Biochemist: The target is a calcineurin-like phosphoesterase domain-containing protein from Prolixibacteraceae.

Target sequence: MTVTFDTYREQQLNWLKQEVNSEEFRCAAAKIVVIHMPIIKDKNNWYGMAQLAQHYGPVLHNAGIDLMICRHMHNNLWIGTEKSGFNYPVIVCSNEDFMEVKLDSRRLNFKIRGKESQLVYYQSMVLE

Starting nanobody, numbered sequentially: QVKLEESGGGLVQAGGSLRLSCAASGRTSSIYNVGWFRQTPGKERELVAAIDWRDGYTHYADSVKGRFTISRDNAKSTVYLQMNSLKPEDTAVYYCAAHELFGLYDYWGPGTQVTVSS

In silico complex, binder last:
């Protein structure tokens, strides 16, 4: 008997649905998702990314996450809500860069550092 | 389109001060953050100071904290970098750059040379 990749994704999706409905998640000051591949609507998505966008995207959208952070093979890339296809932006950090996110009172601080630890990006966001 | 133009660079002795200016024009309402980068030959650009366009919140690299001050003048759409207690290692081309909300740094000035002699 062979367990397929789709069966594993169904279990993960059910976990996600439970997590975003939990009291701890709903009451969180910031809702940030860290994931390997970006969950965005793109007509050119390969099969696996298209499945993520079709099944996970609406759950994260309806849960009202503030931000998605992922690592990808390419350059640093910001994908705003008008381009992500959902109500959350996506930060794509290269494999050689480091993303730092700090919550200080009601201000999130976003920093990206290059491979020599030099600061290369800064933005803050005031929650609510 | 947003256009950025730096001024105020030059030669100064160690321990001295300089004030850089970055004038923004065009669709400046799209700017969320303005930063000062610096670059020496053979190295990547590094962000040394940043200011939020709307509420004035500032951030500094550790190497310049206490010596550099970033500020803005809303009426002139201008961002300043006051550089005090300058050191030879501050020698670099300084660039003003801006990004939109969660955008890339898509807007850059041409750069201004700062040279600090011992």
């Amino acid at each position: 008997m062979t367990v397929t990749f789709d069966t594993y994704r169904e279990q993960q999706l059910n976990w996600l649905k439970q997590e975003v409905n939990s009291e701890e998640f709903r009451c969180a000051a910031a809702k940030i998702v860290v994931i390997h591949m970006p969950i965005i609507k793109d007509k050119n998505n390969w099969y696996g990314m298209a499945q993520l966008a079709q099944h996970y995207g609406p759950v994260l959208h309806n849960a009202g996450i503030d931000l998605m952070i992922c690592r990808h093979m390419h350059n640093n890339l910001w994908i705003g809500t008008e381009k992500s296809g959902f109500n959350y932006p996506v930060i794509v950090c290269s494999n050689e860069d480091f993303m730092e996110v700090k919550l200080d009172s009601r201000r999130l601080n976003f920093k990206i550092r290059g491979k020599e630890s030099q600061l290369v990006y800064y933005q803050s966001m005031v929650l609510e | 389109q947003v256009k950025l133009e730096e001024s105020g660079g030059g030669l100064v002795q160690a321990g001295g001060s300089l004030r850089l200016s970055c004038a923004a024009s065009g669709r400046t309402s799209s700017i969320y953050n303005v930063g000062w980068f610096r670059q020496t030959p053979g190295k990547e650009r590094e962000l040394v100071a940043a200011i939020d366009w709307r509420d004035g919140y500032t951030h500094y690299a550790d190497s310049v904290k206490g010596r550099f001050t970033i500020s803005r003048d809303n009426a002139k759409s201008t961002v300043y970098l006051q550089m005090n207690s300058l050191k030879p290692e501050d020698t670099a081309v300084y660039y003003c750059a801006a990004h939109e909300l969660f955008g890339l740094y898509d807007y850059w000035g041409p750069g201004t040379q700062v040279t600090v002699s011992s």

Structural biologist: All structures and binding effects here are computed estimates, still to be confirmed by experiment.

Biochemist: Does Y32L+Y105H enhance the nanobody's predicted binding?

Structural biologist: No, it greatly reduces it. The binder's Tyr32, in CDR1, grazes target Gln123, while Tyr105, in CDR3, rests against target Tyr121. The mutant cannot be placed reliably, so neither substitution can be singled out.

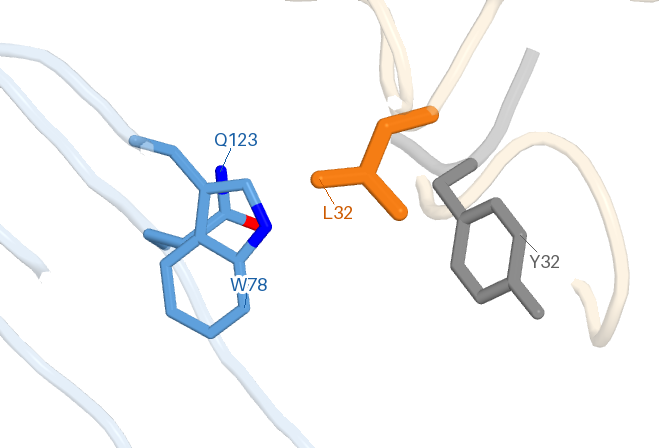
Y32L near target Trp78 and Gln123, with the old side chain gray, the new one orange and target residues blue. Only one of the repeated predictions is pictured each time, with dashes for its possible hydrogen bonds; the text follows the consensus of the predictions, so the two can differ.

Biochemist: I'm considering ordering L101N. Should it bind better or worse?

Structural biologist: Better, by prediction. Leu101 in CDR3 only brushes target Gln123, whereas asparagine lies against Glu82 and Lys83 and forms a backbone hydrogen bond with Gly80. A polar side chain probably suits those charged neighbors. Binder Tyr32 also gains contact with target Trp78 and Glu82. This becomes the working design.

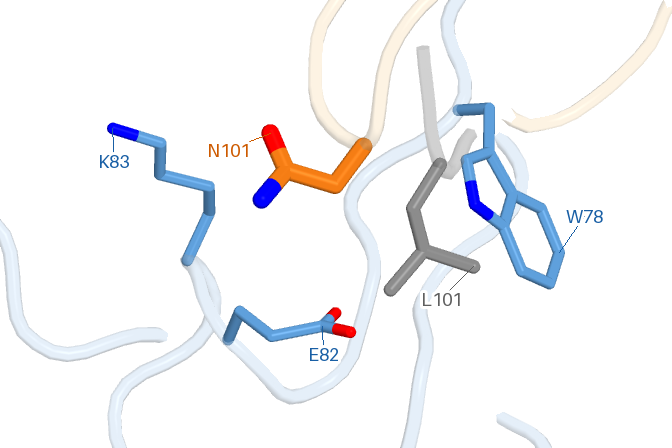
L101N near target Trp78, Glu82 and Lys83, with the old binder laid onto the new pose.

Biochemist: My budget covers only improvements. Does Y32S+Y105I qualify?

Structural biologist: It doesn't; predicted binding falls sharply. The substitutions remove the binder's rings against target Trp78 and Tyr121, along with the hydroxyl that bonds to Glu82. No dependable pose emerges.

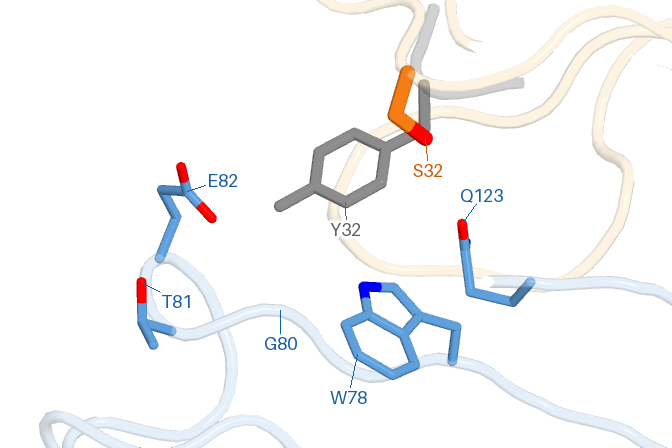
Y32S near target Trp78, Glu82 and Gln123.

Biochemist: Does N33D+H59R enhance binding?

Structural biologist: Yes, in the prediction. In CDR2, His59 simply rests on target Tyr122; arginine also reaches Ser124 and hydrogen-bonds to Gln123 and the Tyr122 backbone. Binder Asn33 held that backbone before, while Asp33 merely skims Gln123. Arginine's length and hydrogen-bond donors plausibly help, though the substitutions aren't separated. Both are kept.

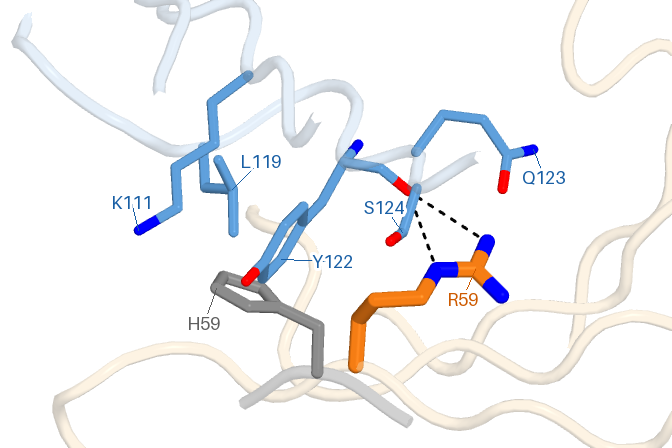
H59R beside target Tyr122, Gln123 and Ser124.

Biochemist: Would Y32K+L104P bind better or worse than the working design?

Structural biologist: Much worse, as modelled. Binder Tyr32 lies on target Trp78, and Leu104 in CDR3 on Asn76 and Tyr121. Neither replacement keeps a steady contact, and proline may also distort the loop.

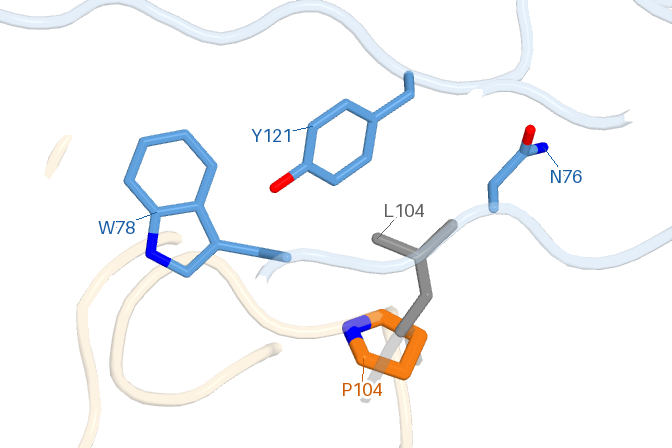
L104P near target Asn76, Trp78 and Tyr121.

Biochemist: Does T58G+L104M earn a place in the budget?

Structural biologist: It does; predicted binding rises. Met104 keeps leucine's contacts with target Asn76 and Tyr121 and adds Leu77, perhaps because a flexible hydrophobic chain fits more closely. Position 58 in CDR2 has no lasting target contact either way, though glycine could act indirectly. Both join the working design.

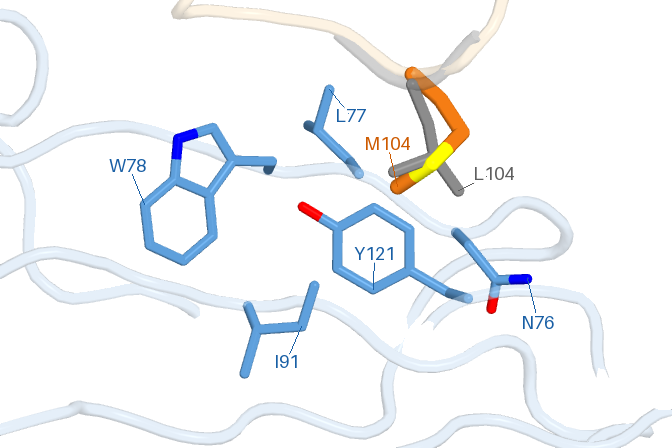
L104M among target Asn76, Leu77 and Tyr121.

Biochemist: Is binding enhanced by N101R+G103T?

Structural biologist: No, it is predicted to drop steeply. Arg101 forms a salt bridge with target Glu82, but the binder's Arg54 loses its own, and position 101 leaves Lys83. Thr103 retains glycine's backbone bonding to target Trp78. The arginines may compete, or threonine may strain CDR3.

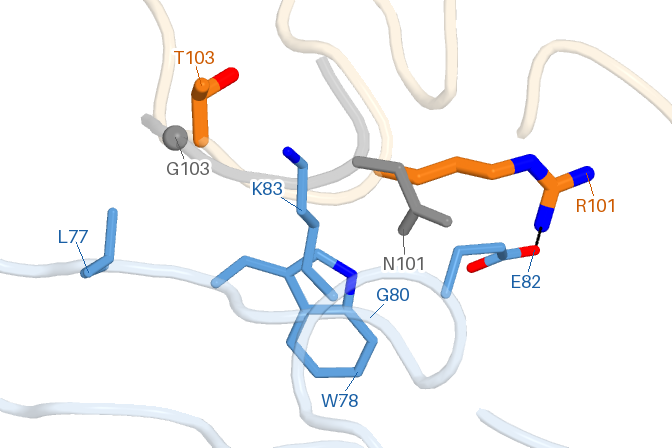
N101R+G103T near target Trp78, Gly80, Glu82 and Lys83.

Biochemist: Should I order R54I+H99P?

Structural biologist: The prediction is far worse binding. Isoleucine in CDR2 gives up the salt bridge to target Glu82. Proline in CDR3 loses histidine's packing on target Trp78 and Tyr121 and its hydrogen bond to the latter. Binder Asn101 also loses its hydrogen bonds, suggesting wider disruption of the loop.

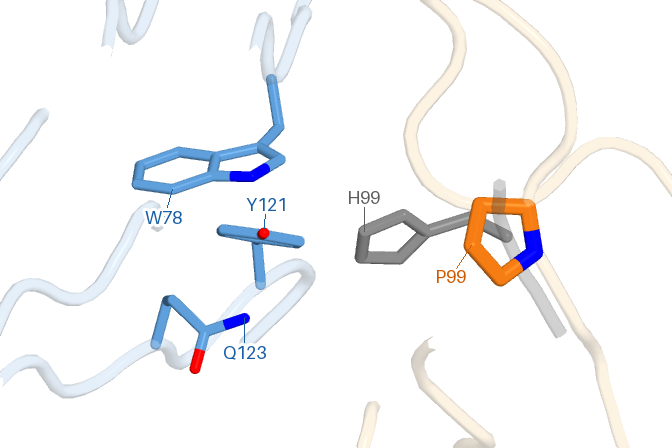
H99P near target Trp78, Tyr121 and Gln123.

Biochemist: Does D33N+M104R qualify as an improvement?

Structural biologist: No, computed binding declines severely, and the pose is uncertain. Binder Asp33 hardly meets the target, and asparagine was there in earlier working designs. I therefore suspect Arg104, which would bring a charge to where methionine meets target Leu77 and Tyr121.

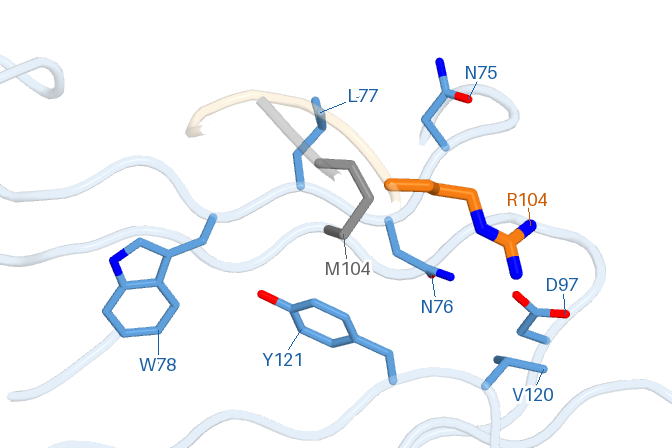
M104R near target Asn76, Leu77 and Tyr121.

Biochemist: Does Y32G+G103T strengthen binding?

Structural biologist: No, it is expected to weaken it greatly. Gly32 loses the contact with target Trp78, and the backbone at binder position 103 switches its hydrogen bonding from Trp78 to Tyr121. The pose shifts, and either substitution could be responsible.

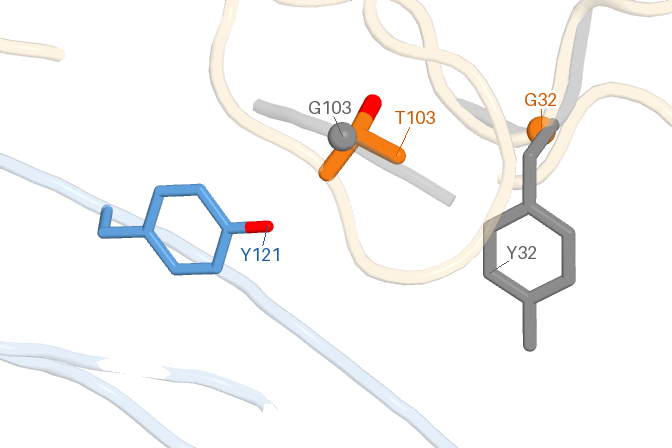
G103T+Y32G with target Tyr121, the old binder laid onto the new pose.

Biochemist: Better or worse with Y57N+M104W?

Structural biologist: Far worse, by prediction. Tyr57 in CDR2 hydrogen-bonds to target Arg107 and packs against it and Ser124; the shorter asparagine scarcely reaches either. Trp104 keeps target Asn76 but loses Leu77 and Tyr121, so extra bulk apparently buys no extra packing.

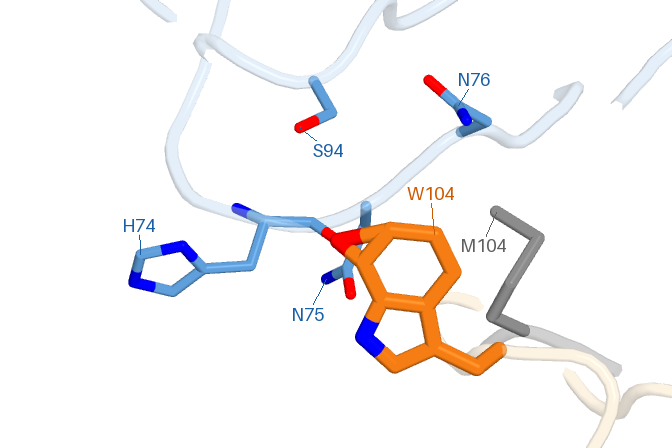
M104W near target His74, Asn75 and Asn76, with the old binder laid onto the new pose.

Biochemist: Is Y57W+N101Y worth my budget?

Structural biologist: No, modelled binding plunges, with no trustworthy pose. Tryptophan lacks Tyr57's hydroxyl, and tyrosine replaces the compact Asn101, which bonds to target Trp78, Gly80 and Glu82. Larger rings may fit poorly at either site.

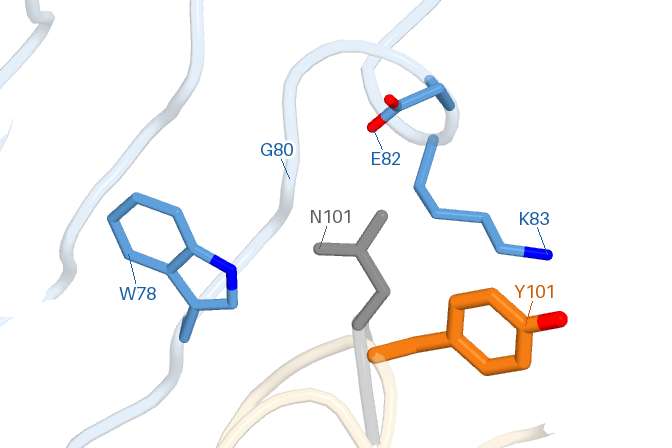
N101Y near target Trp78, Gly80, Glu82 and Lys83, with the mutant laid onto the earlier design's pose.

Biochemist: Does Y32F enhance binding?

Structural biologist: No, predicted binding is essentially unaltered. Phenylalanine sits against target Trp78 just as tyrosine does, so the hydroxyl seems dispensable here. The working design keeps Tyr32.

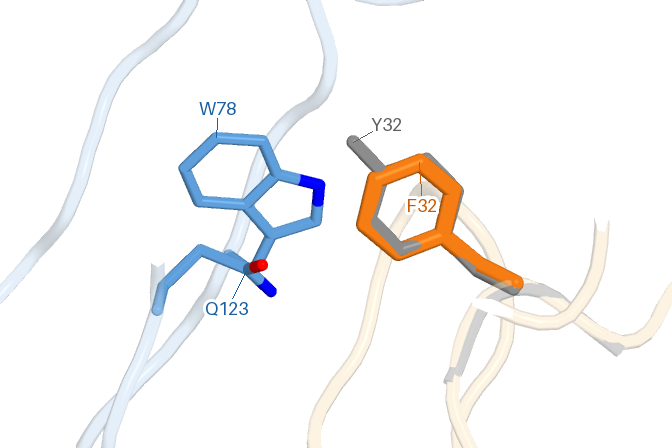
Y32F beside target Trp78 and Gln123.

Biochemist: If I order Y32G+G103I, should I expect better or worse binding?

Structural biologist: Expect much worse. Binder position 32 lets go of target Trp78. Ile103 touches Leu77 but loses glycine's backbone bonding to Trp78. A branched side chain may hinder that close approach, though the missing ring confounds the comparison.

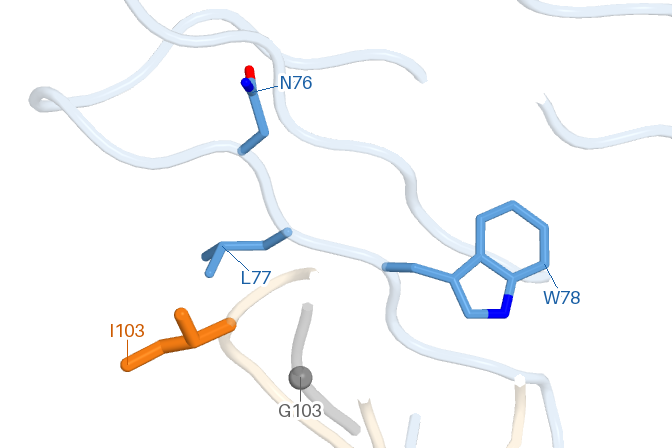
G103I near target Asn76, Leu77 and Trp78.

Biochemist: Does F102I+Y105W make the cut?

Structural biologist: It doesn't; predicted binding is about flat. In CDR3, Ile102 keeps phenylalanine's contacts with target Ile79 and Lys83 but loses Leu77. Trp105 stays on target Tyr121 and adds a hydrogen bond to the Val120 backbone. Both may be tolerated, or their effects may cancel. Neither is carried forward.

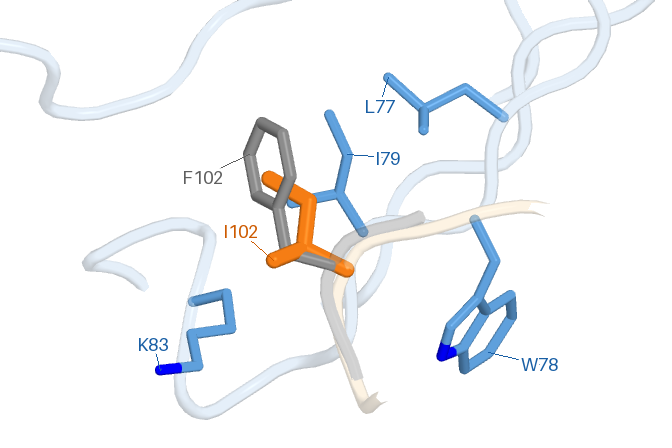
F102I near target Leu77, Ile79 and Lys83.

Biochemist: Does R59T+Y105W enhance binding?

Structural biologist: No, the prediction shows a large loss. Thr59 still touches target Tyr122 but loses arginine's hydrogen bonds and its reach to Gln123 and Ser124. Trp105 remains on target Tyr121 and was tolerated alongside F102I, so losing Arg59 is the likelier cause.

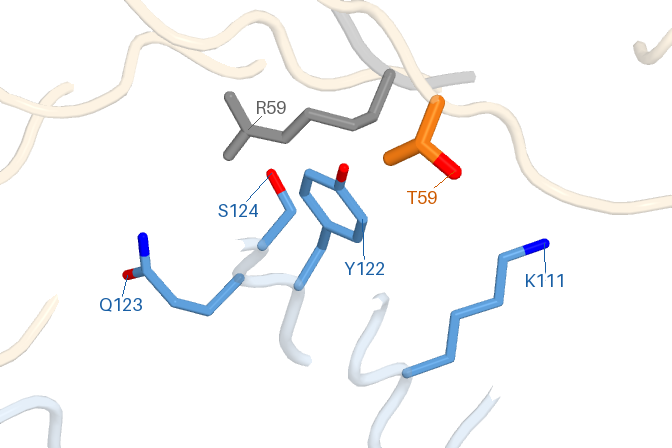
R59T beside target Tyr122, Gln123 and Ser124.

Biochemist: Which design is best overall?

Structural biologist: The one carrying N33D+T58G+H59R+L101N+L104M, which is predicted to bind far better than the starting nanobody, with a confidently modelled interface.

Final sequence: QVKLEESGGGLVQAGGSLRLSCAASGRTSSIYDVGWFRQTPGKERELVAAIDWRDGYGRYADSVKGRFTISRDNAKSTVYLQMNSLKPEDTAVYYCAAHENFGMYDYWGPGTQVTVSS

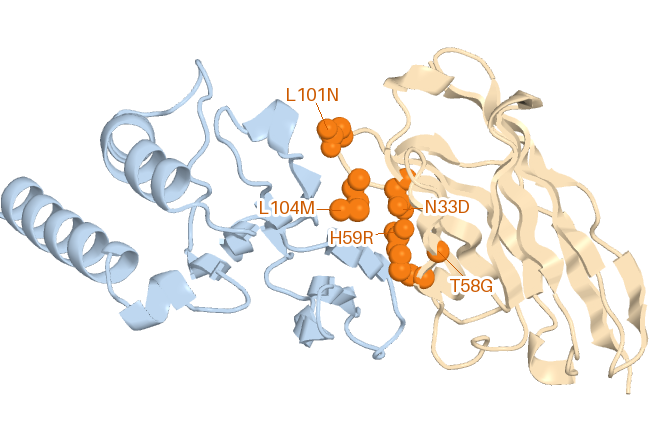
The whole final complex, with the target pale blue, the binder pale orange and side chains that differ from the start as orange spheres.

Biochemist: What does this target want from a binder?

Structural biologist: The predictions favor gripping two target stretches, Asn76 to Lys83 and Gln118 to Ser124. Along the first, they favor a compact polar Asn101, a hydrophobic residue at 102, Gly103 bonding to the Trp78 backbone, and an aromatic ring at 32. Arg54 supplies a positive charge for target Glu82, while His99 and a flexible, hydrophobic Met104 span both stretches.

Along the second, they favor a long hydrogen-bond donor such as Arg59, an aromatic at 105 against target Tyr121, and Tyr57 reaching Ser124 and nearby Arg107. The binder's framework residues Phe37, Glu44 and Leu47 complete that contact.

They disfavor losing the ring at 32, shortening 57 or 59, enlarging 101, branching at 103, proline at 99 or 104, and arginine or tryptophan at 104. Those warnings come from paired substitutions, so each remains an inference.